# Point mutations in an antibody Fv against primosomal replication protein N

The starting design is an antibody Fv modelled against primosomal replication protein N from Burkholderiaceae, with its binding loops gathered around a short turn between strands. All structures and binding changes described here come from computation, and none has been measured.

Target sequence: MDSRAGPVVEPRLAESGFDPVNQVRLTGELVGKETLRYTPAGIPILDARLAHRCEVTQAGHRRQVEFDIALSFSGPLAQRADGLRLGQAIDAIGFLAPRRRQSKSLTLHVTRYAAIDPASHEPNSN

Starting design: VH: EVQLVESGGGLVQPGGSLRLSCAASGLLVRDNAMRWVRQAPGKGLEWVSLISIDGNTFYADSVKGRFIISRHNSKNILYLQMNSLRAEDTAVYFCARVSDDLPNDVWGQGTAVTVSA VL: DIQLTQSPSFLSASVGDRVTITCRASQGIYDDLAWYQQKPGRAPKLLIYAADSLQSGVPSRFSGSGSGTVFTLTISSLQPEDFATYYCQQDFPLPVTFGQGTKLEIK

The two are predicted to dock like this:
């Protein structure tokens, strides 16, 4: 039945054929962290909050961007992230989704992260 | 069709031991989180234990240290080893499949355990 | 640990009535609440998950609502087969806890 690969096939593939993309990378400071919890199926979950601040250029203008966002870590990553301290700078990569279907706010569901040394990444001399 | 069938219940004296089995069909115990829930006669439901897909185990405080959840993946059986049994462990024991996407949607019929002198 | 308290513990109603059962959590649990129906000698049957999502195969006269600490189960027009005991369950975080149950009896 796919004899109709007319001009729309490439646009349809471009419009609907790409795998959907939902990837966000943010740096910021950990300003909230809840206790490690477990889902009904026994998956570790850590809920946290990241304070992000940066400056961007949009339409030729410099803009200050500042906000807090909910983070969620799951699985073995949550167990590792449970060791993070409030105030820790992190570089987080994940995807945006509501924590629940009906929530109007978005959470960054972290798939990987790295802790950032505020002065530098190298071990502190002291 | 997905089914869970518990067995191994019976009468046991305080301090005794008993192993419950939950035979699964239509699903693999290694691919699912599995849970035990019990109900004392005339009482409400009480969660007992969970084994996650990764094999991590969790227990209610009332049974921690006495009960051991495990599974035999090739036989497709979930187990509950109950040691140091007490009268308050008297209940019907149900096994259930657990999913984070869908809560307990498959339950067994239960097996009765009576702990009495 | 999260304690769930149901009210009422007993409810007497007639076929055709609208009934509401309340579940209160000792702390906020978002929408991580389920409702089960249980008839004597039977395993529990899931009715509602995620506070307000109807499980497949459950009649639409059942509905759930609420978030945070207060949740309700509503049966819009009671049928003879609805006389049973109803339990709320919090399923995140562990440990899993249940409400004490609400027995719904025919008047």
């Amino acid at each position: 039945m796919d004899s109709r690969a007319g001009p729309v096939v490439e646009p349809r593939l471009a419009e609907s054929g790409f795998d959907p993309v939902n990837q966000v990378r943010l740096t910021g400071e950990l300003v909230g962290k809840e206790t490690l919890r477990y889902t009904p199926a026994g998956i570790p979950i850590l809920d946290a909050r990241l304070a992000h601040r940066c400056e961007v250029t949009q339409a030729g203008h410099r803009r200050q961007v500042e906000f807090d966002i909910a983070l969620s870590f799951s699985g073995p990553l949550a167990q590792r992230a449970d060791g993070l301290r409030l105030g820790q700078a992190i570089d987080a990569i994940g995807f945006l989704a509501p924590r629940r279907r009906q929530s109007k706010s978005l959470t960054l569901h972290v798939t990987r992260y790295a802790a950032i040394d505020p002065a530098s990444h190298e071990p502190n001399s002291n | 069709e997905v089914q869970l069938v518990e067995s191994g219940g019976g009468l046991v004296q305080p301090g005794g031991s008993l192993r419950l089995s939950c035979a699964a069909s239509g699903l693999l115990v290694r691919d699912n989180a599995m849970r035990w829930v019990r109900q004392a006669p005339g009482k409400g439901l009480e969660w007992v234990s969970l084994i996650s897909i990764d094999g991590n185990t969790f227990y209610a405080d009332s049974v921690k240290g006495r009960f051991i959840i495990s599974r035999h993946n090739s036989k497709n059986i979930l187990y509950l080893q109950m040691n140091s049994l007490r009268a308050e462990d008297t209940a019907v024991y149900f096994c259930a499949r657990v999913s984070d996407d869908l809560p307990n949607d498959v339950w067994g019929q239960g097996t009765a355990v009576t702990v009495s002198a | 640990d999260i304690q769930l308290t149901q009210s009422p513990s007993f409810l007497s109603a007639s076929v055709g009535d609208r009934v509401t059962i309340t579940c209160r959590a000792s702390q906020g649990i978002y929408d991580d609440l389920a409702w089960y129906q249980q008839k004597p000698g039977r395993a529990p049957k899931l009715l509602i998950y995620a506070a307000d999502s109807l499980q497949s195969g459950v009649p639409s006269r059942f509905s759930g609502s609420g978030s945070g600490t207060v949740f309700t189960l509503t049966i819009s027009s009671l049928q003879p087969e609805d006389f049973a005991t109803y339990y709320c369950q919090q399923d995140f975080p562990l440990p899993v806890t249940f409400g004490q149950g609400t027995k719904l009896e025919i008047k």

Numbering is sequential along each chain and follows no antibody scheme. Binder residues carry the prefix VH or VL, and residues without a prefix belong to the target.

The site centres on target R37 to I43, with P40 and A41 at the turn. VH A33 and VH L50 rest against A41, VH V98 covers P40 and A41, VH S52 meets G42, and VH F58 lies against Y38 and G42. VH D100 hydrogen-bonds to T39 and the backbone of A41. CDR-L3 runs alongside R37 to P40, with a main-chain hydrogen bond between VL L94 and Y38. On a separate, basic loop of the target, R100 contacts VL Y30 and forms a salt bridge with VL D31.

Each candidate adds a mutation to the working design, meaning the best design so far, and is compared with it.

## 1. VL F92Y

VL F92Y sharply lowers predicted affinity. The phenylalanine, in CDR-L3, lies against target R37, Y38, T39, P40 and I45, whereas the tyrosine variant cannot be placed reliably. Tyrosine adds only a hydroxyl, so this snug site may lack the room or the hydrogen-bonding partner that the group needs.

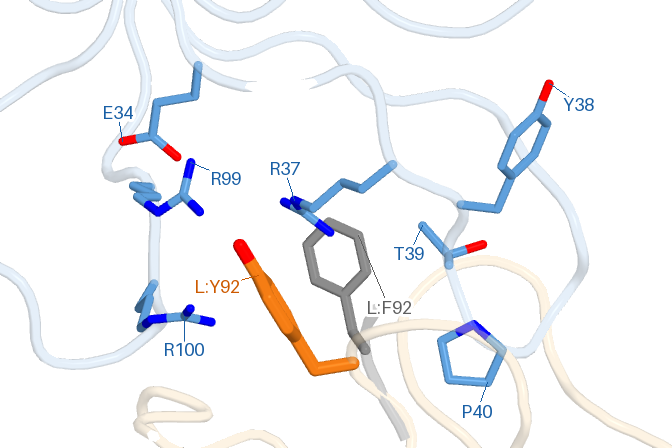
VL F92Y is shown with the old side chain in gray, the new one in orange, and target residues including R37, Y38, T39 and P40 in blue. Each close-up shows one of several predicted models, with close polar atoms joined by dashes; the text counts only contacts that most of the models share.

## 2. VL D31W

If the binder undergoes VL D31W, its complex is expected to form less readily. The mutation removes the CDR-L1 carboxylate that pairs with target R100, and no dependable binding geometry emerges. Either the lost charge or the bulk of the indole could be responsible.

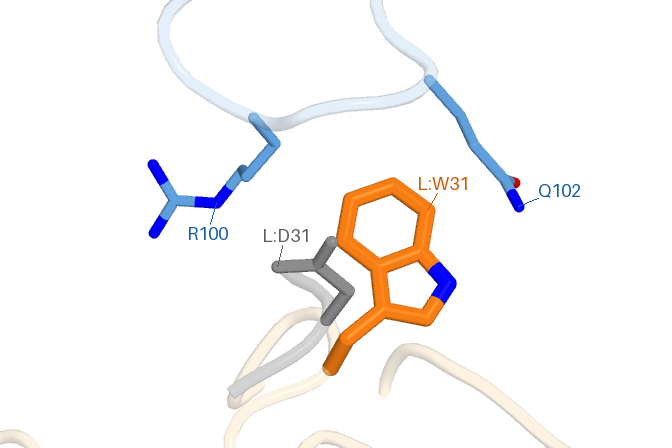
VL D31W is shown beside target R100 and Q102.

## 3. VL D31T

The VL D31T variant's predicted binding parallels that of the working design. Threonine gives up the salt bridge and only grazes target R100 and Q102. The bridge therefore seems dispensable, which points to size as the likelier problem with tryptophan. The working design keeps its aspartate.

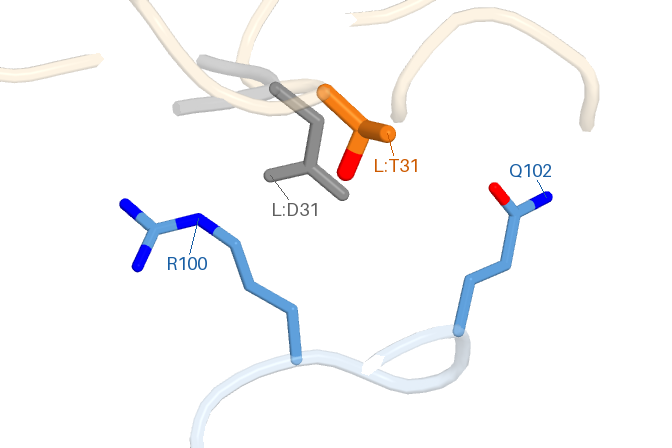
VL D31T is shown beside target R100 and Q102.

## 4. VL Y30K

VL Y30K greatly reduces computed affinity. The CDR-L1 tyrosine leans on target R100, and with lysine the complex has no well-defined arrangement. An aromatic ring suits the flat guanidinium group of arginine, whereas lysine probably brings repulsion as well as removing that surface.

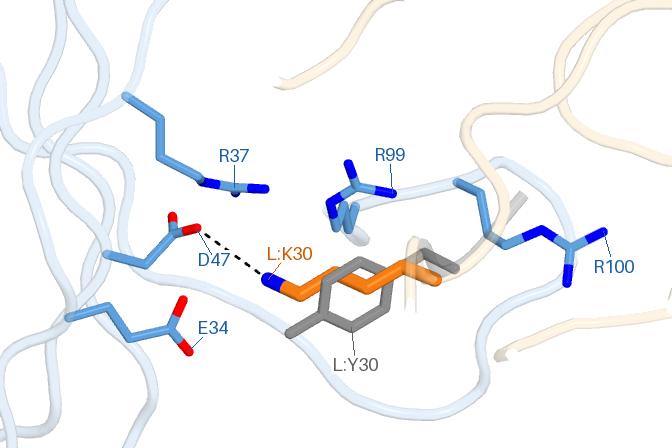
VL Y30K appears with target E34, R37, D47, R99 and R100.

## 5. VL Y30R

With VL Y30R, the complex is predicted to form less readily, although the penalty is smaller than with lysine. The ring against target R100 is again removed, and the variant's placement is uncertain. Together, these substitutions suggest that positive charge is a poor replacement for an aromatic face beside the basic loop.

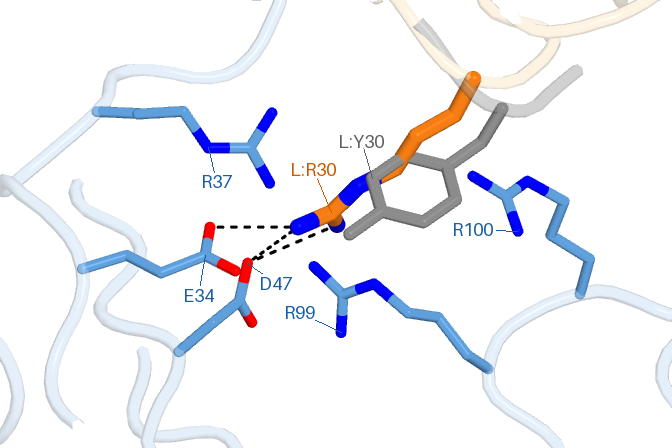
VL Y30R appears with target E34, R37, D47, R99 and R100.

## 6. VH D100Q

The VH D100Q variant underperforms the working design in modelled binding. The CDR-H3 aspartate sits against the turn, hydrogen-bonding to target T39 and the A41 backbone. The variant yields no trustworthy structure, but a longer, neutral side chain plausibly fits these donors less well than a compact carboxylate.

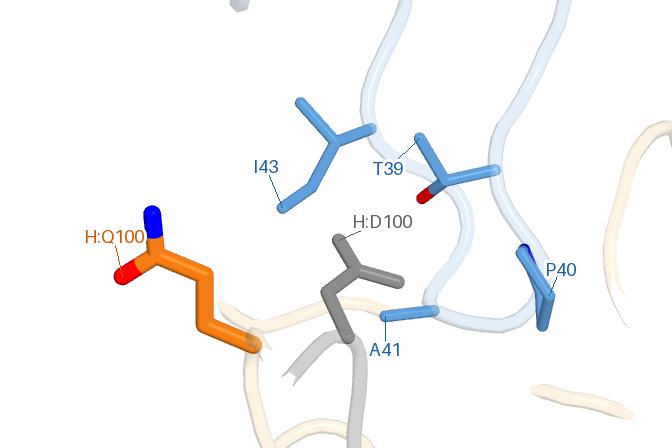
VH D100Q is drawn with target T39, P40, A41 and I43.

## 7. VL L94P

VL L94P causes a large fall in predicted affinity. The CDR-L3 leucine rests on target Y38 and pairs with it backbone to backbone, while the proline variant finds no convincing fit. Proline lacks an amide hydrogen and restricts the main chain, and either property could disrupt this pairing.

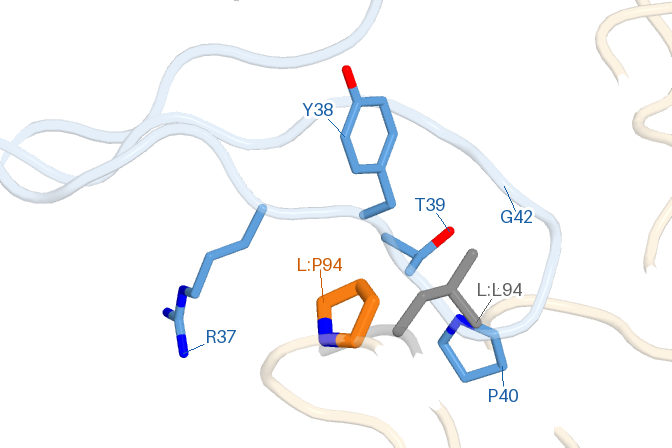
VL L94P is laid onto the earlier design's pose, near target R37, Y38, T39, P40 and G42.

## 8. VL P93K

If the binder undergoes VL P93K, its complex is predicted to form more readily. Lysine lies against target R37, as proline did, and the contact changes occur around it. VL F92 gains a backbone hydrogen bond to R37, VL L94 reaches P40, and VL D32 forms a salt bridge with R99. Meanwhile, VL Y30 leaves R100, and VL F92 loses its packing against Y38 and T39.

Removing proline may let CDR-L3 settle better along the target strand, a likelier explanation than any benefit from placing lysine beside arginine. VL P93K joins the working design.

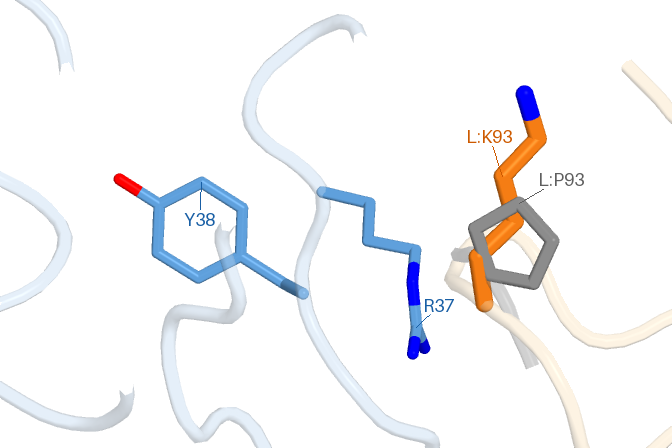
VL P93K is shown beside target R37 and Y38.

## 9. VH S52N

The VH S52N variant roughly matches the new working design in predicted binding. The CDR-H2 serine now only brushes target A41 and G42, while asparagine hydrogen-bonds to the G42 backbone. Elsewhere, VL D31 gains a salt bridge with R99, but R101 loses the salt bridge to VL D52 and the hydrogen bond to VL S53 that it has in the working design. Gains and losses may cancel, and the mutation is not kept.

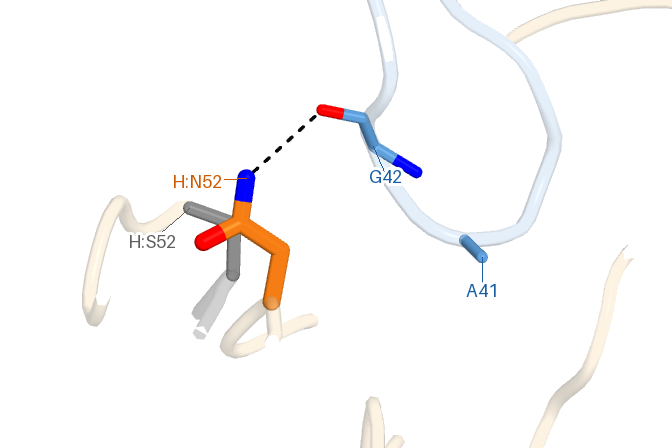
VH S52N is drawn with target A41 and G42.

## 10. VH L50V

VH L50V leaves computed affinity about unchanged and is not adopted. The CDR-H2 leucine contacts target A41, whereas the shorter valine scarcely reaches P40. VL L94 gains contact with T39, VH D100 loses its packing and hydrogen bond with A41, and VL D52 loses its bridge to R101. The interface appears to tolerate some loosening around A41.

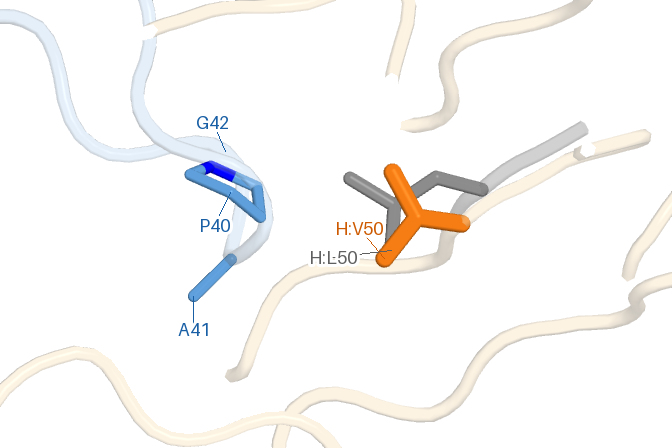
VH L50V appears with target P40, A41 and G42.

## 11. VL S53T

With VL S53T, the complex is expected to form about as readily as before. The CDR-L2 serine hydrogen-bonds to target R101, while threonine makes only marginal contact despite retaining a hydroxyl. This bond probably contributes little, and serine stays.

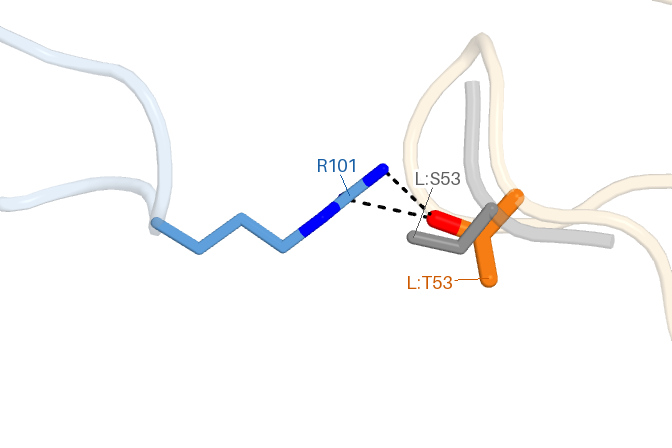
VL S53T is shown beside target R101.

## 12. VH L50F

The VH L50F variant falls far short of the working design in predicted binding. Leucine fits against target A41, but phenylalanine leaves the complex without a credible arrangement. Given that valine is tolerated, the likely cause is crowding, with a large, rigid ring occupying space that the turn needs.

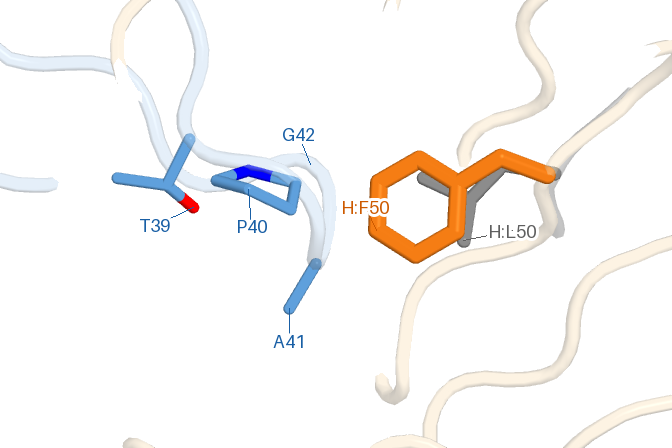
VH L50F is laid onto the earlier design's pose, near target T39, P40, A41 and G42.

## 13. VL D91T

VL D91T raises predicted affinity. At this CDR-L3 position, both aspartate and threonine make only glancing contact with target P40, so the contacts do not explain the gain. One possibility is that a neutral side chain is easier to shield from water near the nonpolar proline. VL D91T is carried forward with VL P93K.

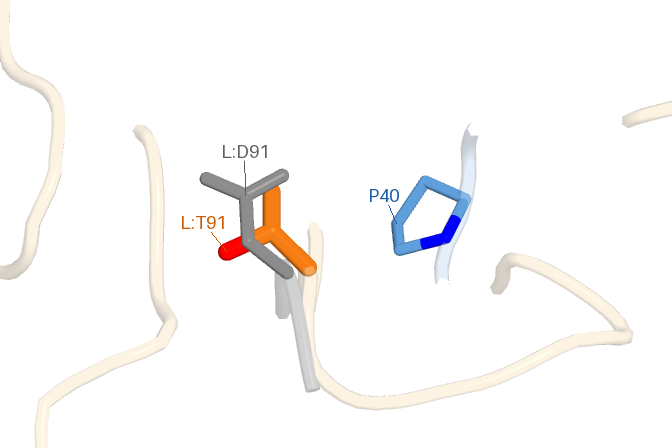
VL D91T is drawn with target P40.

## 14. VL D32Q

If the binder undergoes VL D32Q, its modelled complex forms less readily. The CDR-L1 aspartate makes a salt bridge with target R99, whereas glutamine holds no persistent contact. VL Y30 picks up a hydrogen bond to R99, but this apparently does not make up for the lost charge pair.

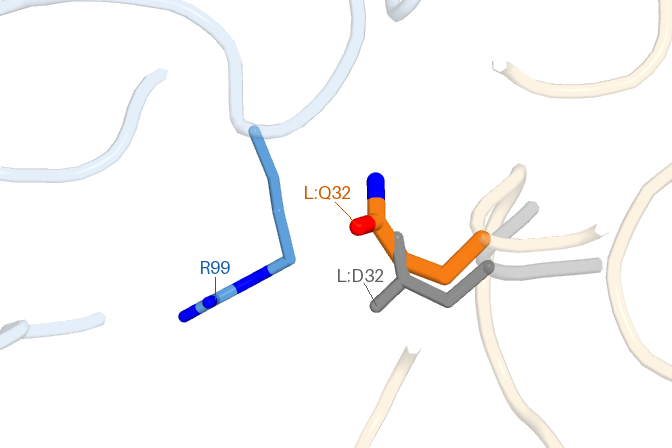
VL D32Q is shown beside target R99.

## 15. VH A33K

The VH A33K variant underperforms the working design by a wide margin in computed binding. Lysine in CDR-H1 still touches target A41, as alanine did, and VH R35 gains a hydrogen bond to the P40 backbone. However, VH V98 loses P40, and VH D100 loses both its packing and its hydrogen bond with T39. The long, charged side chain seems to displace the turn from CDR-H3.

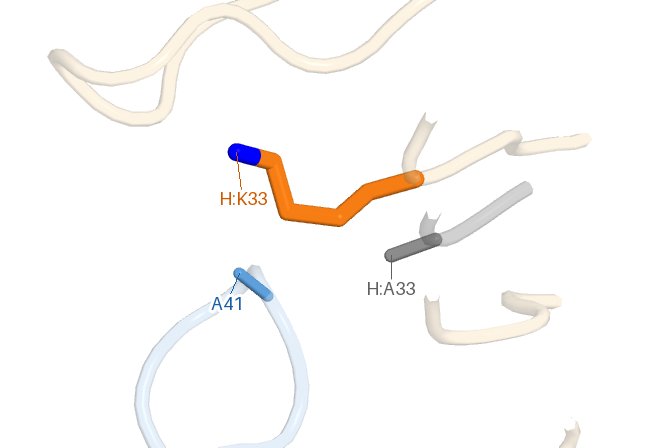
VH A33K appears with target A41.

## 16. VH D54E

VH D54E keeps predicted affinity essentially unchanged and is not retained. Neither acid makes lasting contact with the target from this CDR-H2 position. The mutation preserves the charge and adds a methylene, which presumably matters little outside the interface.

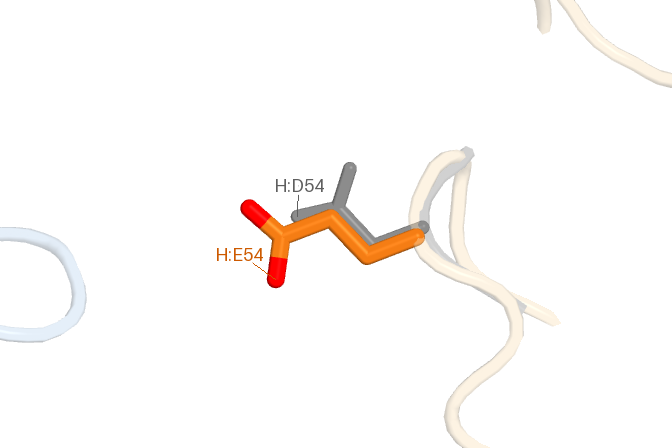
VH D54E is shown with no target residue close enough to be drawn.

## 17. VH D100S

With VH D100S, the complex is predicted to form less readily. Serine merely skims target A41 and I43, without aspartate's hydrogen bonds to T39 and the A41 backbone. Both a shorter and a longer neutral residue fare worse here, suggesting that the turn favors aspartate's combination of charge and reach. Aspartate is retained.

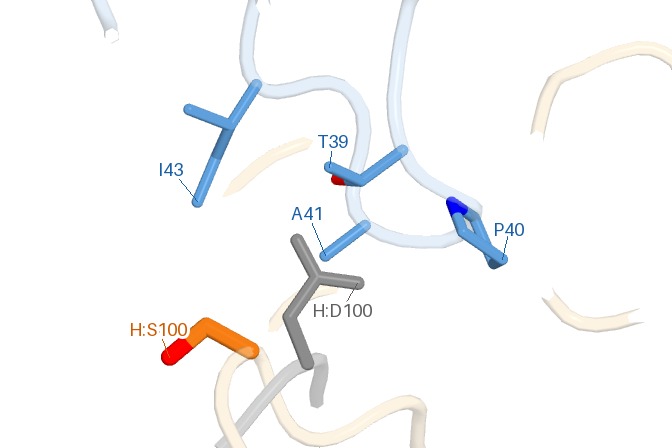
VH D100S is drawn with target T39, P40, A41 and I43.

## Final design

The best design overall is VL D91T/P93K, with VH unchanged. Its predicted binding is far better than that of the starting design, and its interface is modelled with moderate confidence.

Final sequence: VH: EVQLVESGGGLVQPGGSLRLSCAASGLLVRDNAMRWVRQAPGKGLEWVSLISIDGNTFYADSVKGRFIISRHNSKNILYLQMNSLRAEDTAVYFCARVSDDLPNDVWGQGTAVTVSA VL: DIQLTQSPSFLSASVGDRVTITCRASQGIYDDLAWYQQKPGRAPKLLIYAADSLQSGVPSRFSGSGSGTVFTLTISSLQPEDFATYYCQQTFKLPVTFGQGTKLEIK

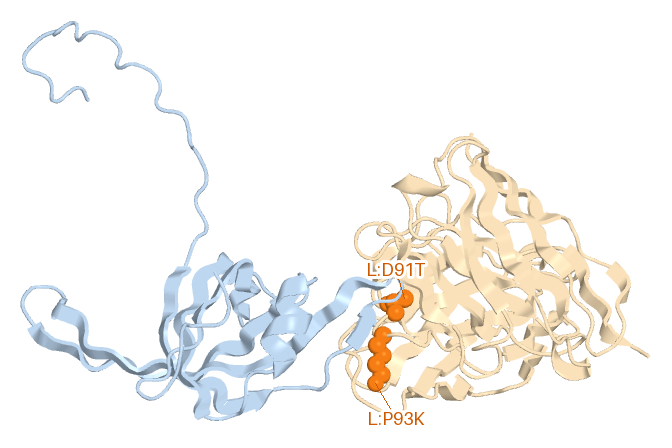
The whole final complex is shown with the target in pale blue, the binder in pale orange, and the side chains of VL D91T/P93K as orange spheres.

## What this target wants from a binder

The predictions favor a close but uncrowded fit around the turn at target P40 and A41. This means a small residue at VH 33, an aliphatic one such as leucine or valine at VH 50, and aspartate at VH 100. That aspartate's hydrogen bond to T39 may matter more than its bond to A41, which one candidate loses without evident cost.

Along the strand at target R37 and Y38, they favor phenylalanine at VL 92 and a CDR-L3 backbone able to hydrogen-bond, as it does with lysine at VL 93 and leucine at VL 94. Threonine is preferred to aspartate at VL 91. Facing the basic loop from R99 to R101, the preferred residues are an aromatic tyrosine at VL 30 and an acid at VL 32. Modest substitutions at VL 31, VL 53, VH 52 and VH 54 make little difference, so a modelled hydrogen bond or salt bridge does not by itself show that a position matters.

The predictions argue against proline at VL 93 or VL 94, an added hydroxyl at VL 92, large rings at VH 50 or VL 31, long basic side chains at VL 30 or VH 33, and loss of the carboxylate at VH 100 or VL 32.